The target is the F-ATPase delta subunit from Paragonimus, or possibly one domain of it: MKLLNPRLLLNGSRSLKTSARFSADLTLTFASADQVFYNKKVVRQVDVPTLTGRFGVLAEHVPTIGCLAPGLVSVTENDGSSKSYFVSSGIVTVNADSSMQVLAQEAATLDQLDVHAIKEGLTRSQAELKAAQNEVAKVEAQIAIDAYEELAHATENRQ

The starting design is a minibinder of 63 residues: MRNYPPSEQTERLFEKILKFKAIVAEALTRSPVLRAAYARRLADLSPSEREVRDLVIREIGAR

Predicted starting complex, target first:
Amino acid sequence: MKLLNPRLLLNGSRSLKTSARFSADLTLTFASADQVFYNKKVVRQVDVPTLTGRFGVLAEHVPTIGCLAPGLVSVTENDGSSKSYFVSSGIVTVNADSSMQVLAQEAATLDQLDVHAIKEGLTRSQAELKAAQNEVAKVEAQIAIDAYEELAHATENRQ
Amino acid sequence: MRNYPPSEQTERLFEKILKFKAIVAEALTRSPVLRAAYARRLADLSPSEREVRDLVIREIGAR
Repeated sequence: MKLLNPRLLLNGSRSLKTSARFSADLTLTFASADQVFYNKKVVRQVDVPTLTGRFGVLAEHVPTIGCLAPGLVSVTENDGSSKSYFVSSGIVTVNADSSMQVLAQEAATLDQLDVHAIKEGLTRSQAELKAAQNEVAKVEAQIAIDAYEELAHATENRQ
Repeated sequence: MRNYPPSEQTERLFEKILKFKAIVAEALTRSPVLRAAYARRLADLSPSEREVRDLVIREIGAR
């Protein structure tokens, strides 16, 4: 809840702007190892989490390749509605022809996740960090904590 | 559509996140200690996981 929404960000704060050409359609293919969420479908915008940060893709985006990092992929449909998917890791490619591929190792909508298992895993990993007696155990526990915290953060809100 | 129960879907997602974070940690630090700590996990990287590793290393090295 804020005055902030995607149109507001597009409107003013960036003025990145208008050098973008909106005449081409952005075509998205978004899939995981065993599910296809979008297959060459026209969408308005895709926001992806990458190692270098979260960024949005519109039609006529410059060609790029990126490392998909854990987080939310948001797809804004042409009617303005949006859908969000939590992805593990993968590859993002944006092509000169305004096609885009998001290929994730695993992906799910937030309602497909077990919030109780996430919370239990976080608690267990925190205890493992506390009990760790060597560097390998400490690092493993911390990495698990970070992973569970990202999942918990994504599922923490809303009901 | 997937057919996994929520607990299984959560575990599958977590395992891939965990592997990714381990790969990034090794690449970012390039530490012999971290490399040794994760050698067993990294030895069985799939071809697609190796591709992710290589992209991570390239993105870090480009800066």

The site spans strands, loops and helices of the target. It includes nonpolar residues such as Pro70, Phe86, Ile143, Ala147 and Leu151, the polar Ser88, and the acidic Asp34, Glu106, Glu140 and Glu150. The binder has three helices and starts with the first laid across this surface. All structures and binding changes described here are computational predictions, not experimental observations.

## Trial 1: position 11

What does Glu11→Tyr do in the binder's first helix?

The modelled interaction gets weaker. Glu11 has no lasting contact with the target, and the tyrosine variant cannot be placed with confidence, so the contacts do not explain the loss. The starting design remains the running best.

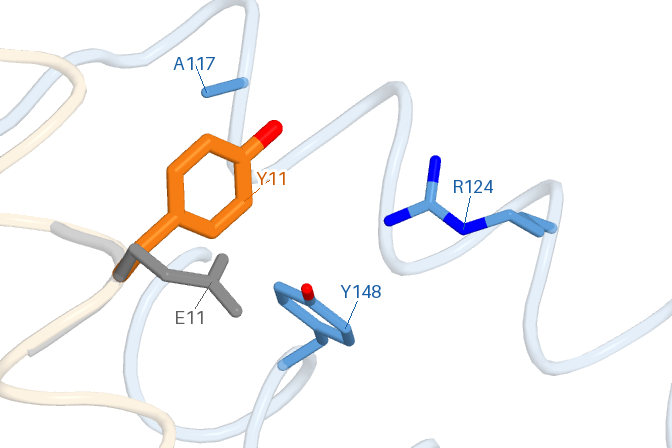
Binder edit Glu11→Tyr, with the old side chain in gray, the new one in orange, and target Ala117, Arg124 and Tyr148 in blue. These views use one predicted model apiece and draw its polar contacts as dashes; the text counts only contacts that most of the models share.

## Trial 2: positions 12 and 34

How does the binder fare with Arg12→Leu in the first helix and Leu34→Lys in the second?

Predicted binding is about the same, and neither edit is kept. Arg12 forms salt bridges with target Asp34 and Glu106, which leucine cannot do. The variant sits differently, with Leu12 grazing target Val139 and Ile143. Position 34, previously without a steady partner, now brushes target Gln112 and Asp114. With the pose changed, the tie does not show that the salt bridges are dispensable.

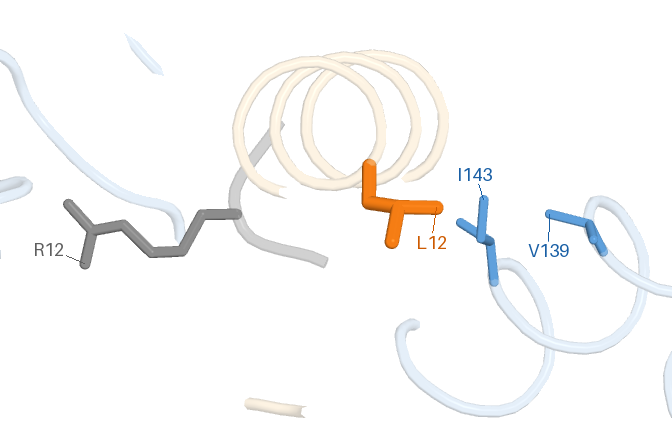
Binder edit Arg12→Leu with target Val139 and Ile143, the old binder overlaid on the new pose.

## Trial 3: position 12

What about Arg12→Tyr on its own?

This weakens the modelled interaction and is dropped. No reliable pose emerges. Tyrosine lacks the positive charge that pairs with target Asp34 and Glu106, which plausibly matters in the original arrangement.

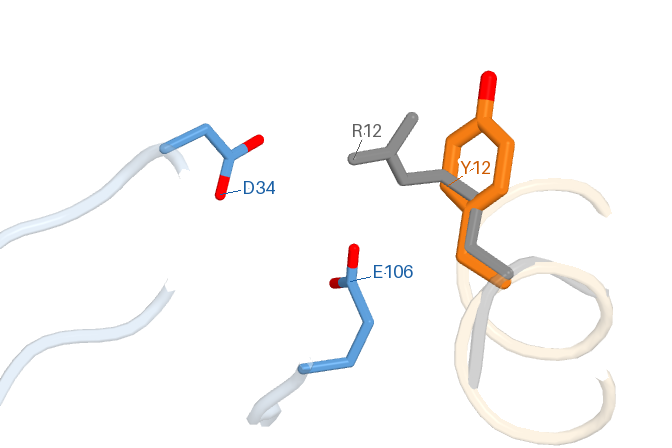
Binder edit Arg12→Tyr with target Asp34 and Glu106.

## Trial 4: position 16

What follows from Lys16→Ser in the first helix?

The modelled interaction gets much stronger, making this the running best. Lysine lies against target Ser88, Gln105 and Glu106. Serine keeps the Glu106 contact and forms a hydrogen bond with Ser88, while binder Met1 comes to rest on target Gln35. A short side chain with a hydroxyl probably fits this close approach better than a long, flexible one.

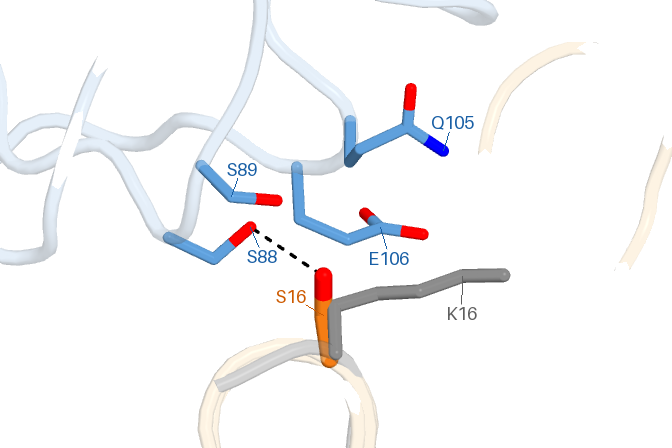
Binder edit Lys16→Ser with target Ser88, Ser89, Gln105 and Glu106.

## Trial 5: position 13

With Ser16 in place, what is the effect of Leu13→Trp one turn away?

The modelled interaction becomes much weaker, so leucine stays. Leu13 nestles among target Phe86, Ser88, Glu106, Leu113 and Leu151, whereas the variant has no dependable placement. Tryptophan is also hydrophobic, but its double ring is likely too large for the pocket.

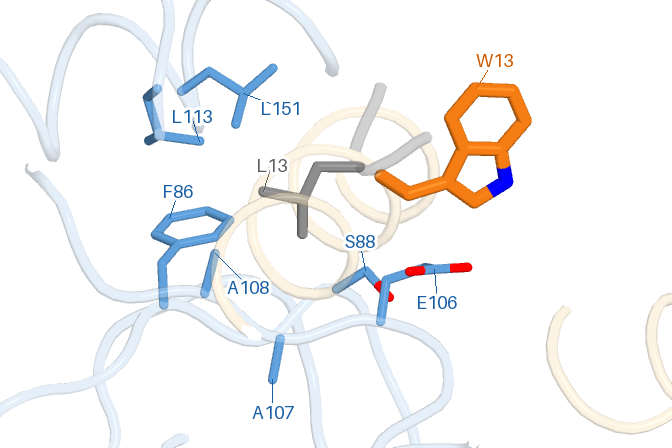
Binder edit Leu13→Trp overlaid on the earlier pose, with target residues including Phe86, Leu113 and Leu151.

## Trial 6: position 20

How does Phe20→Asn, farther along the first helix, compare?

It greatly weakens the modelled interaction and is rejected. The phenyl ring covers target Leu51, Cys67, Ala69, Pro70 and Ser89, a mostly nonpolar patch. With asparagine the pose is uncertain, and a small polar amide is presumably a poor cover for that surface.

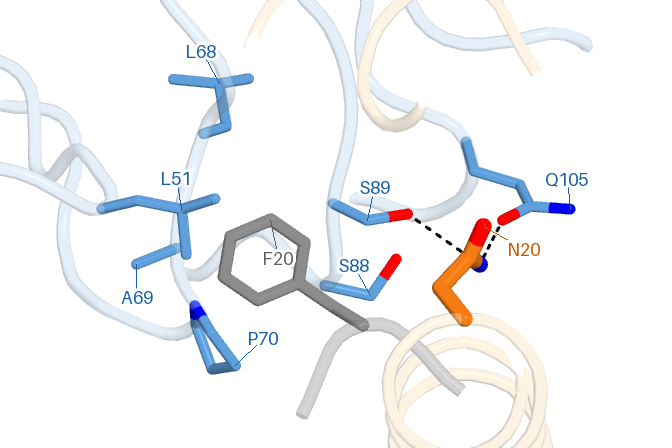
Binder edit Phe20→Asn with target residues including Leu51, Ala69, Pro70 and Ser89.

## Trial 7: positions 37 and 52

What happens when Ala37→Tyr in the second helix accompanies Val52→Glu in the third?

Predicted binding gets much weaker, and both edits are discarded. The binder shifts, so position 37 trades target Val139 for Thr52. Val52 rests on target Gly90, but the glutamate finds no steady partner, and binder Arg2 stops packing against target Asp34. Added bulk, added charge or both could be responsible.

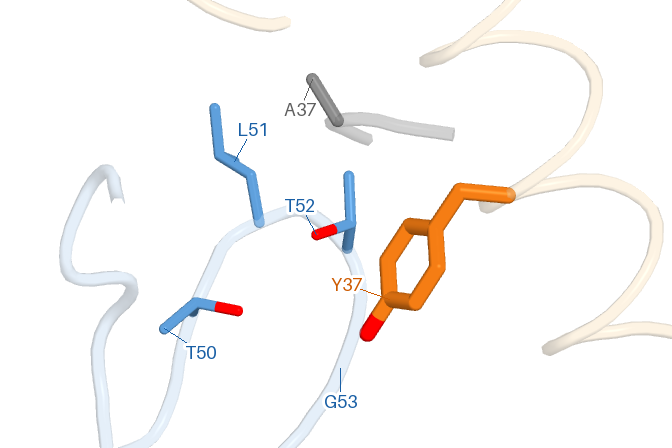
Binder edit Ala37→Tyr with target Thr50, Leu51, Thr52 and Gly53, the old binder overlaid on the new pose.

## Trial 8: position 6

What does Pro6→Ala do at the start of the first helix?

The result is a much weaker modelled interaction, and proline is retained. Either residue touches target Asp114, but the pose moves: binder Leu13 loses target Leu113, and binder Tyr38 loses target Ile143. Proline's rigid ring may help set the start of the helix and so position distant contacts.

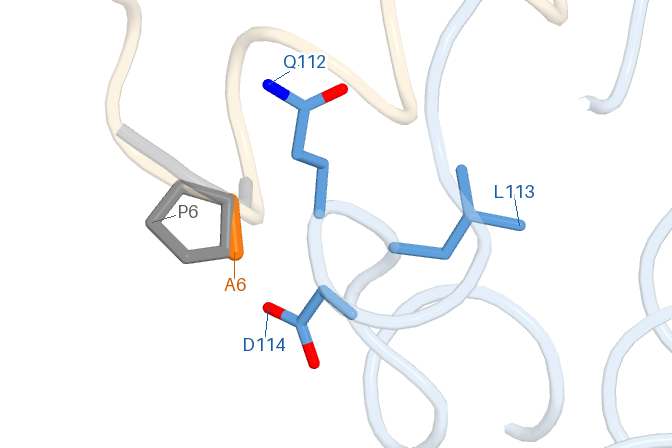
Binder edit Pro6→Ala with target Gln112, Leu113 and Asp114.

## Trial 9: positions 2 and 60

What comes of Arg2→Ser in the opening loop together with Ile60→Ala in the third helix?

The pair weakens the modelled interaction and is not kept. Arg2's salt bridge to target Asp34 gives way to faint contacts with target Gln35 and Gln112. Neither residue at position 60 engages the target steadily. Binder Tyr4 gains packing against Asp34, but binder Arg12 loses its bridge there, and binder Met1 and Tyr38 leave target Gln35 and Ile143, respectively. Lost charge pairing is a plausible cause, though the edits are not tested separately.

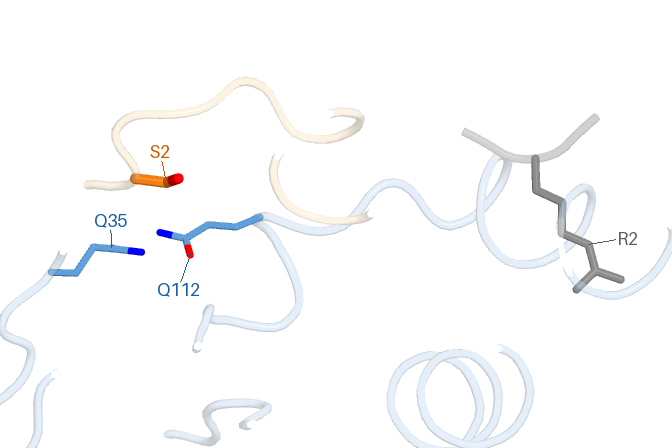
Binder edit Arg2→Ser with target Gln35 and Gln112, the old binder overlaid on the new pose.

## Trial 10: position 59

How does the design respond to Glu59→Leu in the third helix?

Its modelled interaction gets weaker, leaving the running best unchanged. Glu59 only skims target Leu51 and Thr52, while leucine meets target Val139 in a shifted pose. Binder Val52 picks up target Gln142, but binder Met1 and Tyr38 again lose target Gln35 and Ile143. Binder Glu49 also ends up near target Glu150, so repulsion and lost contacts may outweigh the new packing.

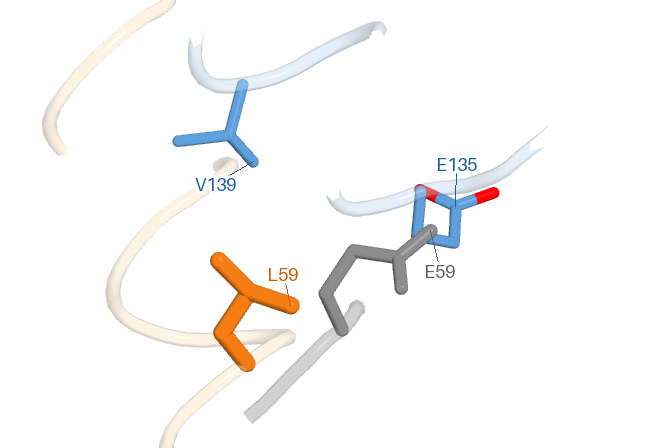
Binder edit Glu59→Leu with target Glu135 and Val139, the old binder overlaid on the new pose.

## Trial 11: positions 10 and 20

What if the first helix takes both Thr10→Ile and Phe20→Ile?

The modelled interaction gets far weaker, and neither edit survives. The variant cannot be positioned reliably. Thr10 touches target Ile118 and hydrogen-bonds to the backbone of target Asp114, and isoleucine has no hydroxyl to offer there. At position 20 it lacks the broad ring that covers the patch around target Pro70. Either loss could account for the result.

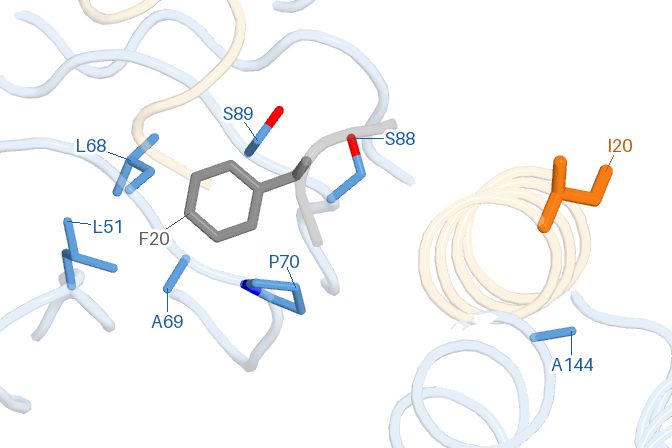
Binder edit Phe20→Ile overlaid on the earlier pose, with target residues including Leu51, Ala69 and Pro70.

## Trial 12: position 18

Where does Leu18→Lys, also in the first helix, lead?

It makes the modelled interaction much weaker and is set aside. Leu18 leans on target Ile143, while the lysine variant yields no trustworthy pose. A charged group is probably costly beside this nonpolar stretch of target helix.

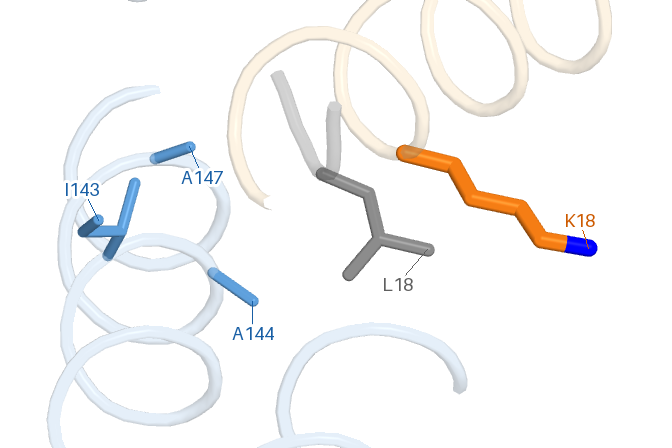
Binder edit Leu18→Lys with target Ile143, Ala144 and Ala147.

## Trial 13: positions 9 and 14

How do Gln9→Arg and Phe14→Tyr perform together in the first helix?

They make the modelled interaction much stronger, and both join Ser16 in the running best. Arg9 keeps glutamine's contact with target Ala108 and adds salt bridges to target Asp34 and Glu106. Tyr14 sits against target Ala144, Ala147 and Tyr148, just as phenylalanine does.

Elsewhere, binder Leu13 exchanges target Leu113 for Ala107, and binder Leu34 gains target Val136. Binder Met1 and Arg2 stop packing against target Gln35 and Asp34. The new salt bridges suit this acidic area, but neither edit is tried alone, so the gain belongs to the pair.

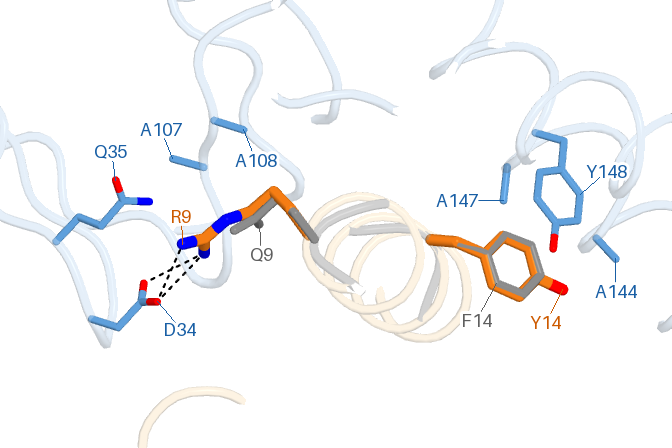
Binder edits Gln9→Arg and Phe14→Tyr with target residues including Asp34, Ala108, Ala147 and Tyr148.

## Trial 14: position 2

On this new background, what does Arg2→Phe do in the opening loop?

Predicted binding becomes much weaker, so arginine stays. Arg2 now has no steady target partner, and phenylalanine only grazes target Asp34. Farther off, binder Lys21 loses packing against target Ala147 and Glu150, and binder Leu34 loses target Glu135. The local contacts do not explain so large an effect.

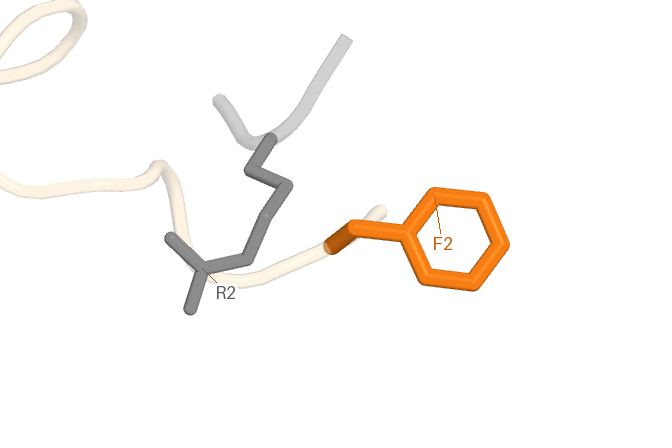
Binder edit Arg2→Phe, the old binder overlaid on the new pose, with no target residue near enough to draw.

## Trial 15: position 21

What is the outcome of Lys21→Arg in the first helix?

The modelled interaction weakens sharply, and the edit is dropped. Lys21 lies along target Ile143, Asp146, Ala147 and Glu150, forming a salt bridge with the last. The arginine variant has no convincing placement. Since the charge is conserved, arginine's greater length or broader tip may be the difficulty.

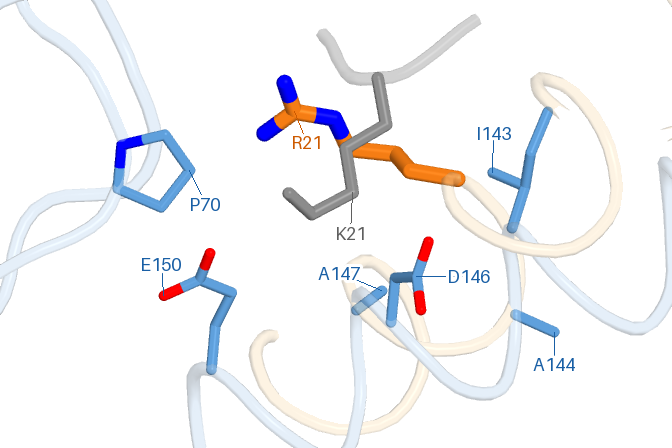
Binder edit Lys21→Arg overlaid on the earlier pose, with target residues including Ile143, Asp146, Ala147 and Glu150.

## Trial 16: position 22

And Ala22→Tyr, at the neighbouring position?

Here the modelled interaction gets stronger, and Tyr22 enters the running best. Alanine hardly reaches target Ile143. Tyrosine lies against both Ile143 and target Glu140, and hydrogen-bonds to the latter. Binder Met1 regains target Gln35, while binder Tyr14 loses target Ala144. A ring tipped with a hydroxyl seems well matched to a nonpolar surface with an acid beside it.

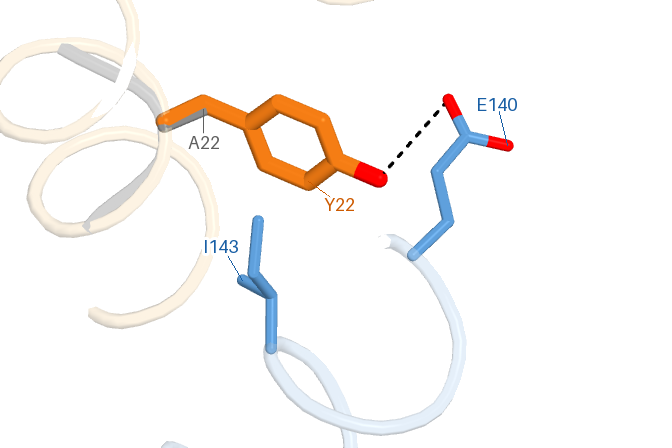
Binder edit Ala22→Tyr with target Glu140 and Ile143.

## Trial 17: position 25

What does Ala25→Val bring, one turn farther on?

It gives a weaker modelled interaction and is not carried forward. Valine packs against target Ile143, which alanine only brushes, and binder Lys21 gains contact with it too. However, binder Tyr22 loses its hydrogen bond to target Glu140. That bond may be worth more than the added packing.

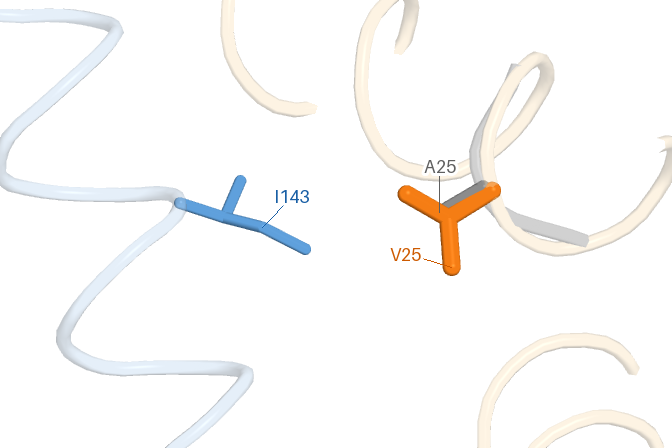
Binder edit Ala25→Val with target Ile143.

## Trial 18: position 59

How does Glu59→Ser in the third helix turn out?

The modelled interaction is essentially unchanged, and the running best keeps glutamate. Glu59 lightly touches target Leu51, Thr52, Ile65, Gly66 and Cys67, while serine skims only Leu51 and Cys67. These glancing contacts appear to add little, suggesting that leucine's earlier cost comes from the shifted pose more than from losing glutamate.

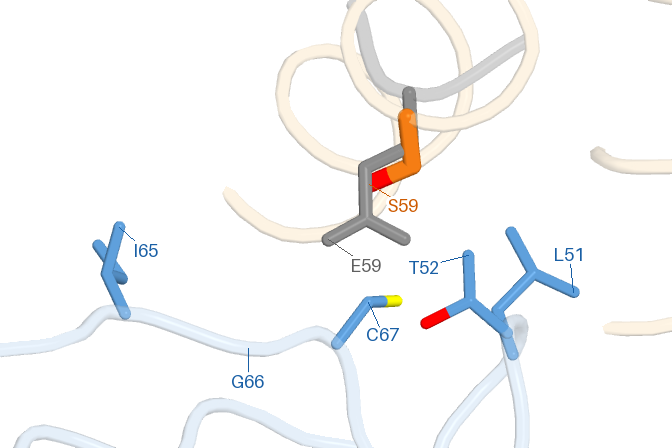
Binder edit Glu59→Ser with target Leu51, Thr52, Ile65, Gly66 and Cys67.

## The resulting design

The best design overall carries Gln9→Arg, Phe14→Tyr, Lys16→Ser and Ala22→Tyr. Its interface is predicted with confidence, and its modelled interaction is much stronger than that of the starting design.

Its sequence is: MRNYPPSERTERLYESILKFKYIVAEALTRSPVLRAAYARRLADLSPSEREVRDLVIREIGAR

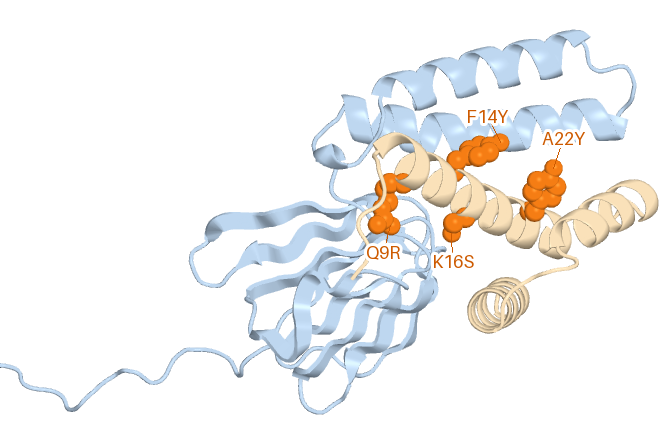
The whole final complex, with the target in pale blue, the binder in pale orange and the side chains that differ from the start as orange spheres.

## What this target wants from a binder

The predictions favor a first helix with a closely fitted nonpolar face. Binder Leu13 and Ile17 meet target Phe86, binder Leu18 meets target Ile143, and binder Phe20 covers the patch around target Pro70. Binder Tyr14 adds an aromatic ring beside target Tyr148.

Around that face, they favor polar side chains of suitable reach. Binder Ser16 hydrogen-bonds to target Ser88, binder Tyr22 to target Glu140, and binder Thr10 to the backbone of target Asp114. Positive charges complement the target's acids, with binder Arg9 at Asp34 and Glu106, binder Arg12 at Glu106, and binder Lys21 at Glu150. Arg9 and Tyr14 are supported only as a pair.

The other helices add contacts that are less thoroughly tested. Binder Leu34, Tyr38 and Arg41 line the target helix from Glu135 to Ile143, while binder Ser48, Val52, Leu55 and Val56 meet the target surface around Gln105, Gly90, Cys67 and Leu51.

Within the binder, the predictions argue against a bulky ring at position 13, lysine at 18, a small polar residue at 20 and leucine at 59. Even modest edits such as Pro6→Ala, Lys21→Arg and Ala25→Val weaken the modelled interaction, as do aromatic replacements at positions 2 and 11, which lack steady target contacts. New contacts tend to be favored when they preserve the pose and the hydrogen bonds already in place.